Side-chain replacements at the interface of a nanobody and a VapC9 PIN-like protein

A surface that mixes hydrocarbon with charge poses a chemical problem: a binder must cover the nonpolar side chains without stranding charged groups away from water. The largely helical site on this VapC9 PIN-like domain-containing protein, from a Thermoproteota archaeon, is such a surface, with isoleucine, leucine and alanine set among lysine, arginine and acidic residues.

The target sequence is: MRSGKLLIIDSSLLMAIAEKRGLSLDRLFEDTLYKFELATTSSVLNELKKMASSKGGKALKARAALSIAEKLRIVDSVTEDVDTDVIEVAAKLRGIVATCDLELRRKAMRRGVPTLFLRSRKRLMVNSPVGGYLP

The starting nanobody is: QVQLQESGGGLVQPGGSLRLSCAASGSISDSAVLGWYRQAPGKQREPVAISPDPSKTFYAEPVKGRFTISRDNAQNKVYLQMNSLKPEDTAVYYCWLIRLRRLEKSWGQGTQVTVSS

Structure prediction before any mutation:
Amino acid sequence: MRSGKLLIIDSSLLMAIAEKRGLSLDRLFEDTLYKFELATTSSVLNELKKMASSKGGKALKARAALSIAEKLRIVDSVTEDVDTDVIEVAAKLRGIVATCDLELRRKAMRRGVPTLFLRSRKRLMVNSPVGGYLP
Amino acid sequence: QVQLQESGGGLVQPGGSLRLSCAASGSISDSAVLGWYRQAPGKQREPVAISPDPSKTFYAEPVKGRFTISRDNAQNKVYLQMNSLKPEDTAVYYCWLIRLRRLEKSWGQGTQVTVSS
């Protein structure tokens, strides 16, 4: 039996959770054998704060995502680039990057970091790199 | 899973007021993030008001000063007071709640608000 895993959630997935009616991480727990601890990085928080302070139509959506993020476990950033930071924090902690962003997923897999990726509006899939730290 | 049900919508003249109510089937903790979204005909659903906890509220720019979100955790209800209503406020209004353990999310069925002469 596998112990809990740290799920490092990026801005794109937090925004999707805040916006999309049918998307919920509780289904993730029903669909996998992993027990997850939910976290994000301080760089993701800062990115969401910037979006929430903007004057565009996405500001309140970003505020909703930020409100969720602020209640997760917050891991200190290791670099300034948000995508790189999410990946490197996950690598350091042997966690999983959770994202809706195809480019971030590709970068994480190349770095040897497993991903939880939203394939459709309702399906989340764990992808483990060959030789990575997840089976 | 918390069930949510909105009420209080209807037809109102410009300048009028409505109070939307959202009843939750289970307890609403102080840590739950809640809010109201709306969807106008032919438009995407957009947030209107967000309350991350009992002490904080945030509003979309078009409704600031006119709408007030509130919560009554003891009665498991969320409210949206809408004053100085305008035709552009016409939409289906949905209440919304996220419990932060496992990010469990609930949406209501919606209540129609129509502002016209």
């Amino acid at each position: 039996m596998r112990s809990g895993k740290l799920l490092i959630i990026d801005s794109s997935l937090l925004m999707a959770i805040a916006e999309k009616r049918g998307l919920s991480l509780d289904r993730l727990f029903e669909d996998t054998l992993y027990k997850f601890e939910l976290a994000t990085t301080s760089s993701v928080l800062n990115e969401l704060k910037k979006m929430a302070s903007s004057k565009g139509g996405k500001a309140l959506k970003a505020r909703a995502a930020l409100s969720i993020a602020e209640k997760l476990r917050i891991v200190d950033s290791v670099t300034e680039d948000v995508d790189t930071d999410v990946i490197e924090v996950a690598a350091k902690l042997r966690g999983i990057v959770a994202t809706c962003d195809l480019e971030l997923r590709r970068k994480a897999m190349r770095r040897g970091v497993p991903t939880l990726f939203l394939r459709s509006r309702k399906r989340l899939m764990v992808n483990s790199p060959v030789g990575g730290y997840l089976p | 899973q918390v069930q949510l049900q909105e009420s209080g919508g209807g037809l109102v003249q410009p300048g009028g007021s409505l109070r939307l109510s959202c009843a939750a089937s289970g307890s609403i903790s102080d840590s739950a993030v809640l809010g109201w979204y709306r969807q106008a005909p032919g438009k995407q659903r957009e947030p209107v008001a967000i309350s991350p906890d009992p002490s904080k509220t945030f509003y979309a720019e078009p409704v600031k000063g006119r709408f007030t979100i509130s919560r009554d955790n003891a009665q498991n209800k969320v409210y949206l007071q809408m004053n100085s209503l305008k035709p552009e406020d016409t939409a289906v209004y949905y209440c919304w709640l996220i419990r932060l353990r496992r990010l469990e999310k609930s949406w209501g069925q919606g209540t129609q608000v129509t502002v016209s002469s």

All structures and effects are computed rather than measured, each effect coming from a comparison of predicted interfaces. Replaced residues always belong to the binder, whose variable loops are CDR1, CDR2 and CDR3, and the partners they touch belong to the target.

The first mutant has threonine in place of Asp30 in CDR1, and tyrosine in place of Ile98 and phenylalanine in place of Arg102 in CDR3. Asp30 has no stable partner, while Ile98 rests on Ile68 and Arg102 on Phe29. The result is a large loss of predicted affinity. No reliable binding geometry emerges, and no single replacement can be blamed.

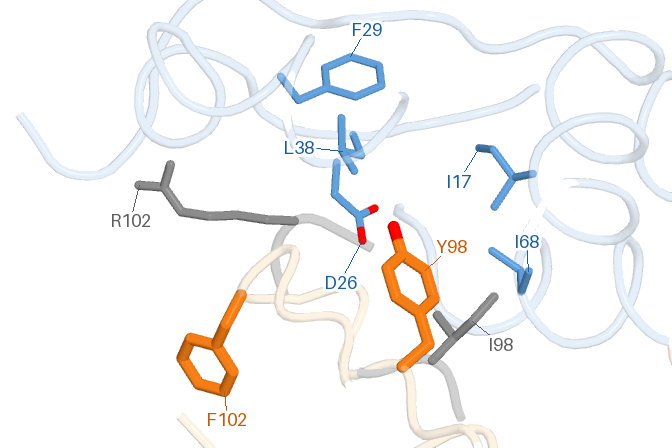
Tyrosine in place of Ile98 and phenylalanine in place of Arg102 near target Phe29 and Ile68, with old side chains gray, new ones orange and target residues blue. Each close-up shows one of several predicted models, with close polar atoms joined by dashes; only those that persist from model to model count as bonds in the text.

Tyrosine in place of Asp53 alters a CDR2 residue that only grazes Lys71. With this replacement, predicted affinity falls sharply. The binder cannot be placed with confidence, which the slight original contact does not explain.

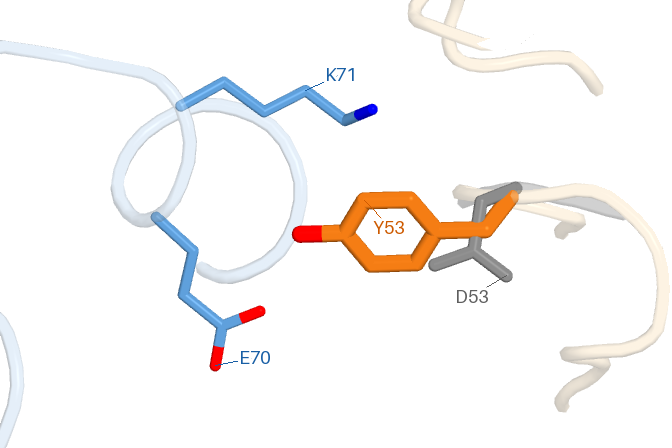
Tyrosine in place of Asp53, beside target Glu70 and Lys71.

Alanine in place of Pro52 changes the neighboring residue, which lies against Ser67 and hydrogen-bonds through its backbone to Lys71. After this replacement, the binder is predicted to hold on more tightly than the starting design. Ala52 keeps the bond but leaves Ser67. In CDR1, Ala32 now touches Ile68 and bonds through its backbone to Lys71, while Val33 trades Lys71 for Ala64. Removing the rigid ring may let both loops settle differently, and Ala52 is carried forward.

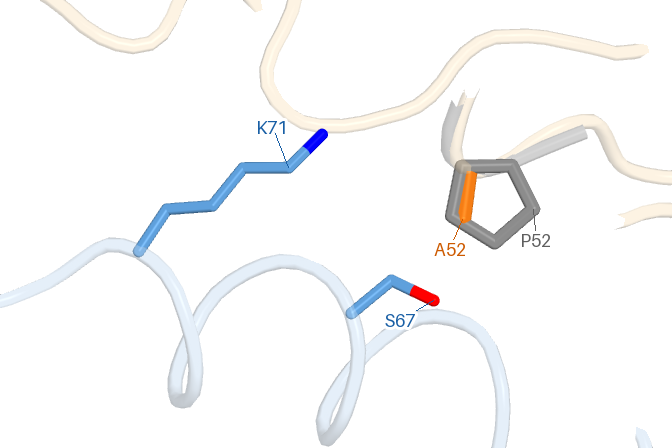
Alanine in place of Pro52, beside target Ser67 and Lys71.

The next mutant combines methionine in place of Phe58 and arginine in place of Tyr59 in CDR2 with aspartate in place of Leu100 in CDR3. Phe58 leans on Arg63, Tyr59 brushes Leu60, and Leu100 lies against Lys71. The combination gives a large predicted loss of affinity, with no dependable pose. Aspartate may suit the lysine's hydrocarbon stem poorly, although its effect is not isolated.

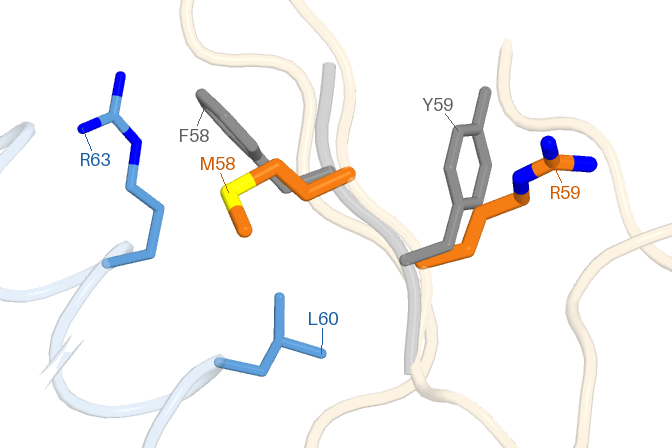
Methionine in place of Phe58 and arginine in place of Tyr59, near target Leu60 and Arg63.

Another mutant has tyrosine in place of Ile50, histidine in place of Ala52 and lysine in place of Glu104. In CDR2, Ile50 covers Leu60, Arg63 and Ala64, and Ala52 bonds to Lys71; in CDR3, Glu104 meets the similarly charged Asp26. With these replacements, computed affinity drops steeply and the pose becomes uncertain. Crowding by two rings could outweigh any relief of charge repulsion.

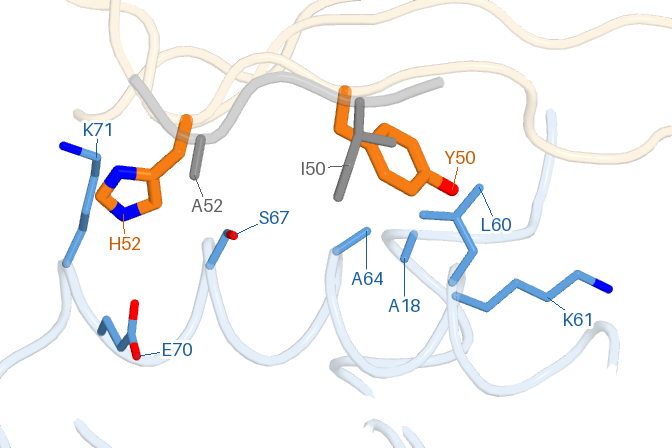
Histidine in place of Ala52 and tyrosine in place of Ile50, near target Leu60, Ala64, Ser67 and Lys71.

Asparagine in place of Ala32 changes the CDR1 residue that touches Ile68 and bonds to Lys71. Afterward, the modelled binder holds on more loosely than the best design so far. Asn32 finds no lasting partner, and among other shifts, binder Ile98 and Lys105 stop packing against Ile17. The larger, polar amide probably fits poorly beside Ile68.

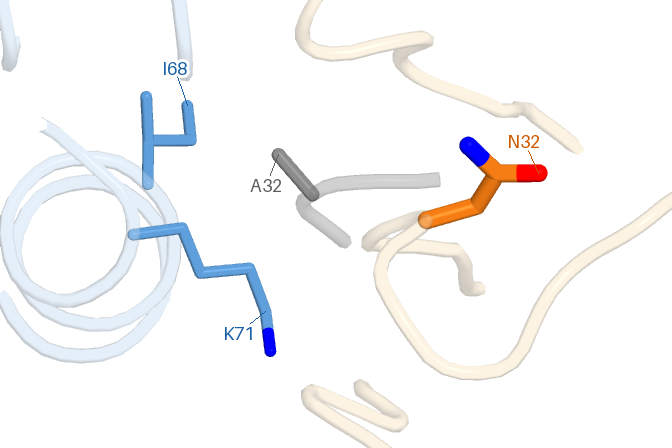
Asparagine in place of Ala32, near target Ile68 and Lys71.

Tryptophan in place of Ala52 comes next, with tyrosine in place of Phe58 and methionine in place of Lys105. Ala52 bonds to Lys71 and Phe58 rests on Arg63, while Lys105 in CDR3 touches Ile17 and hydrogen-bonds to the backbones of Ile17 and Lys20. This mutant shows a large loss of predicted affinity and no trustworthy pose. Bulk at position 52 is a plausible but unproven cause.

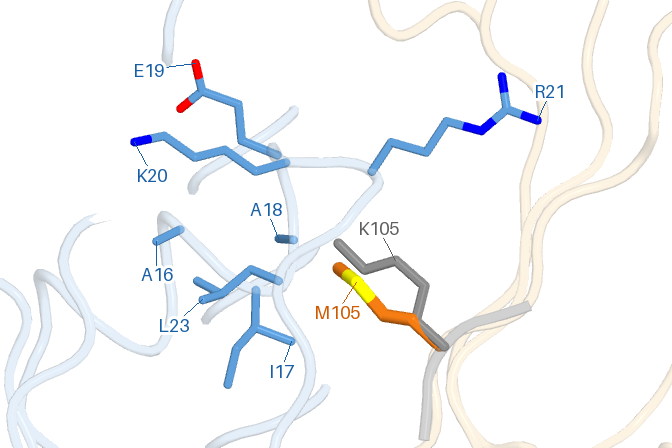
Methionine in place of Lys105, laid onto the earlier design's pose near target Ile17, Ala18 and Lys20.

Glycine in place of Val33 removes a CDR1 side chain that spans Ala64, Ser67 and Ile68. With glycine, expected affinity falls a long way, and no convincing complex forms in the prediction. The likely costs are lost nonpolar cover on the target helix and a more flexible backbone.

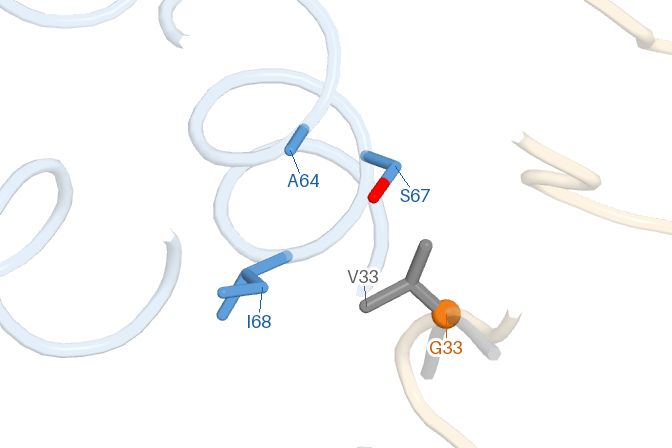
Glycine in place of Val33, facing target Ala64, Ser67 and Ile68.

Tryptophan in place of Ala52, which bonds to Lys71, is now paired with valine in place of Ile98, which touches Ile17 and Ile68. After both replacements, the predicted hold is far looser than that of the best design so far. The pose is unresolved, as in the other mutants with an aromatic ring at position 52, which suggests limited room there.

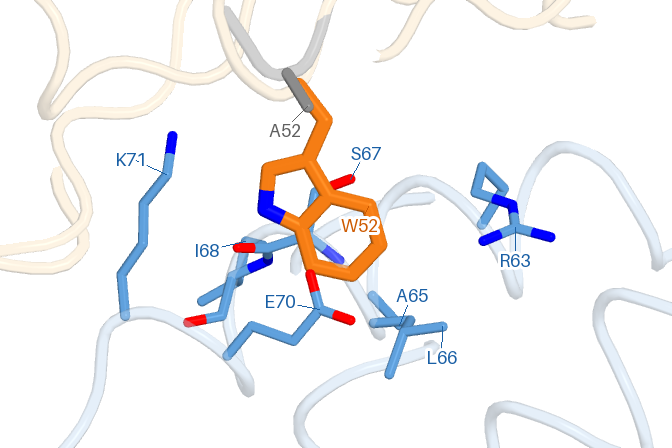
Tryptophan in place of Ala52, laid onto the earlier design's pose near target Ser67, Glu70 and Lys71.

The following mutant has tyrosine in place of Phe58, isoleucine in place of Leu100 and alanine in place of Lys105. The first two positions contact Arg63 and Lys71 respectively, and the third bonds to Ile17 and Lys20. The result is a gain in predicted affinity. Tyr58 stays on Arg63, Ile100 reaches Ile68 as well as Lys71, and Ala105 only skims Ile17. Binder Trp96 gains Ala18 and Ile68, while Ala32 loses its packing and hydrogen bond. Better nonpolar packing may repay the lost bonds, but the credit cannot be divided. All three replacements are kept.

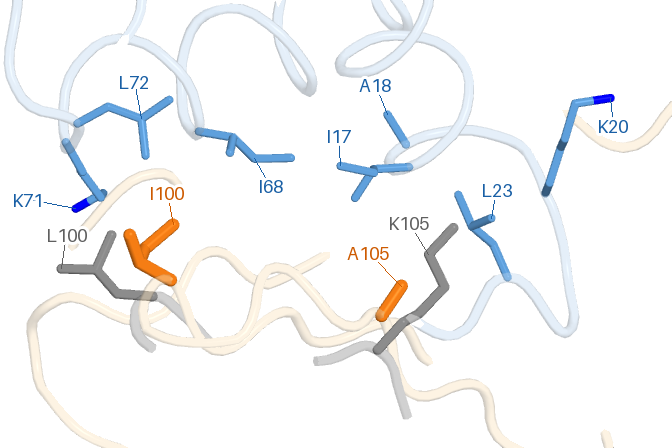
Alanine in place of Lys105 and isoleucine in place of Leu100, near target Ile17, Lys20, Ile68 and Lys71.

Arginine in place of Tyr59, which brushes Leu60, is then tried alone. With it, predicted affinity stays about where it was. Arginine makes the same marginal contact, suggesting that this side chain contributes little, and Tyr59 remains.

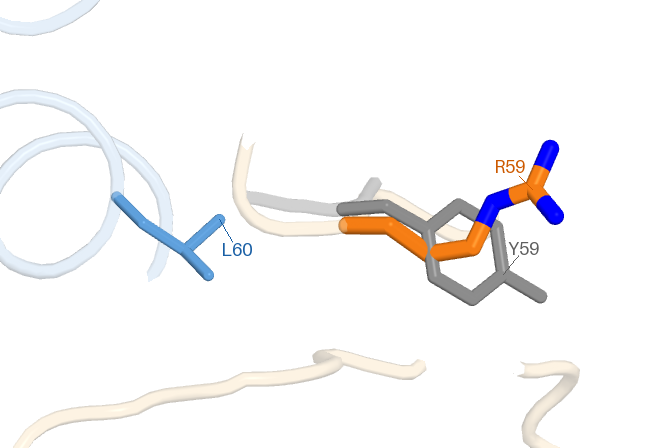
Arginine in place of Tyr59, near target Leu60.

Serine in place of Arg101 shortens a CDR3 residue that grazes Phe29 and Leu38. After this change, the binder is expected to hold on about as tightly as the best design so far. Ser101 just reaches Leu38, and framework Trp107 gains contact with Lys20. The position appears peripheral, and Arg101 stays.

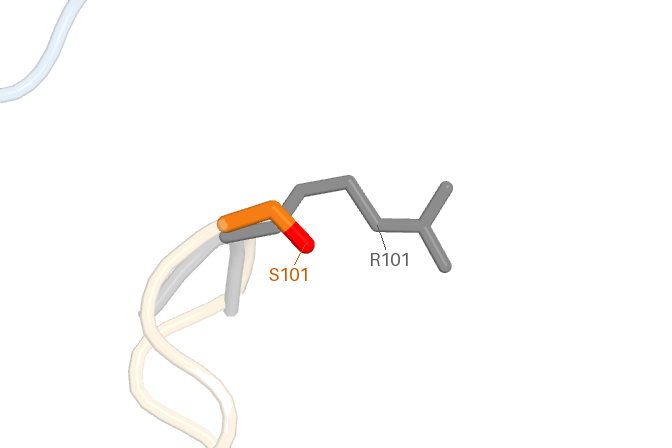
Serine in place of Arg101, with no target residue close enough to draw.

Glutamate in place of Asp30 and aspartate in place of Ser31, both in CDR1, accompany proline in place of Tyr58. Asp30 skims Lys71, the Ser31 backbone bonds to it, and Tyr58 lies on Arg63. Together they give a large predicted loss of affinity. The bond passes to Glu30 and Pro58 still meets Arg63, but binder Ile50 leaves Leu60 and Gly108 loses its bond to Arg21. Proline may distort the backbone, though the acidic replacements could also contribute.

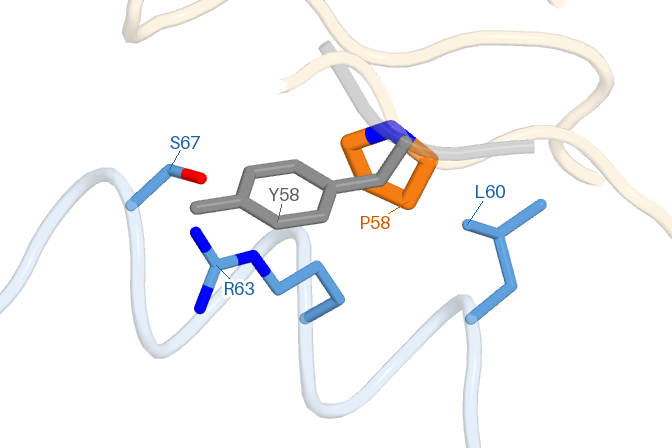
Proline in place of Tyr58, near target Leu60, Arg63 and Ser67.

Threonine in place of Lys56, a CDR2 residue without a stable partner, is combined with valine in place of Ile98, which now rests on Ile68. With this pair, predicted affinity rises. Thr56 also lacks a partner, but Val98 meets both Ile17 and Ile68, and binder Trp96 gains a hydrogen bond to the Ile17 backbone. The shorter valine may let CDR3 seat more closely, though removing a positive charge could also help. Both are carried forward.

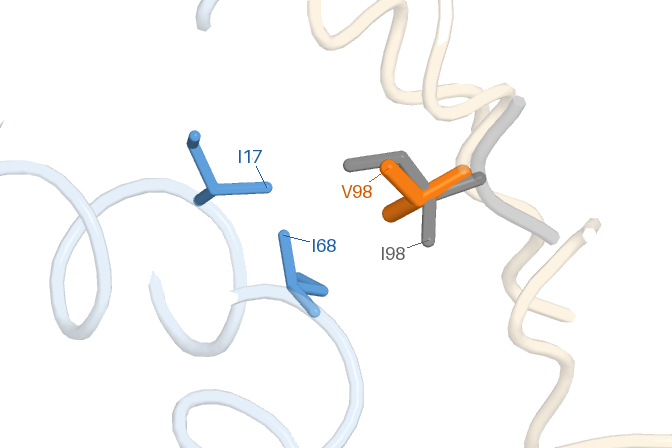
Valine in place of Ile98, near target Ile17 and Ile68.

Valine in place of Ala32 is combined with leucine in place of Ile100 and valine in place of Leu103. Ala32 now only brushes Lys71, Ile100 contacts Ile68 and Lys71, and Leu103 in CDR3 sits among Ile17, Leu25 and Leu38. After these replacements, the modelled binder holds on far more loosely than the best design so far. Val32 meets Lys71 and Val103 keeps the leucine's partners, but Leu100 leaves Ile68, and binder Ser31 and Trp96 lose their hydrogen bonds. Small changes in shape may together shift the loops.

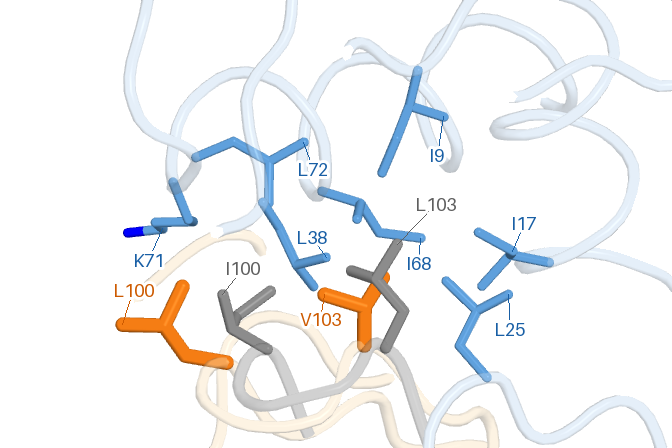
Valine in place of Leu103 and leucine in place of Ile100, near target Ile17, Leu25, Leu38, Ile68 and Lys71.

The best design overall carries Ala52, Thr56, Tyr58, Val98, Ile100 and Ala105. Its interface is confidently modelled, and it is predicted to bind far better than the starting nanobody.

Its sequence is: QVQLQESGGGLVQPGGSLRLSCAASGSISDSAVLGWYRQAPGKQREPVAISADPSTTYYAEPVKGRFTISRDNAQNKVYLQMNSLKPEDTAVYYCWLVRIRRLEASWGQGTQVTVSS

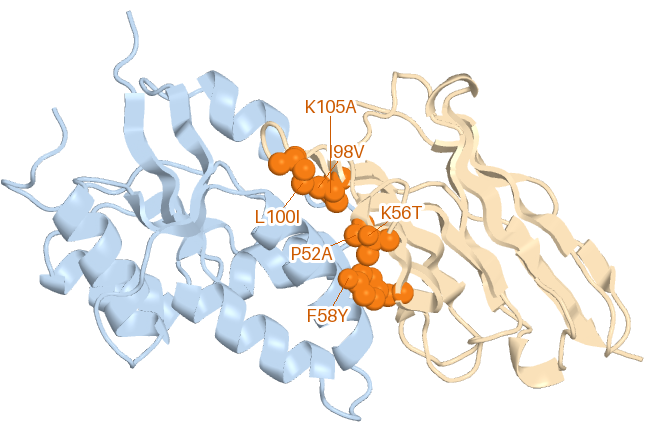
The final complex, with the target pale blue, the binder pale orange and side chains that differ from the start as orange spheres.

The predictions favor a closely fitted nonpolar surface over target Ile17 and Ile68. The binder supplies it with branched aliphatic side chains at 33, 98, 100 and 103, and with tryptophan at 96, which both packs and hydrogen-bonds. Binder Ile50 covers Leu60 and Ala64, and an aromatic ring at 58 lies on Arg63. Small residues at 31 and 52 offer their backbones to target Lys71. Framework Tyr37, Arg45, Trp107 and Gly108 bond to the target from Ala18 to Arg21, although no mutant tests them.

The predictions tolerate arginine at binder position 59 and serine at 101. They disfavor glycine at 33, asparagine at 32 and tyrosine at 53. On the weaker evidence of combined replacements, they also argue against aromatic bulk at 50, 52 or 98, proline at 58 and aspartate at 100.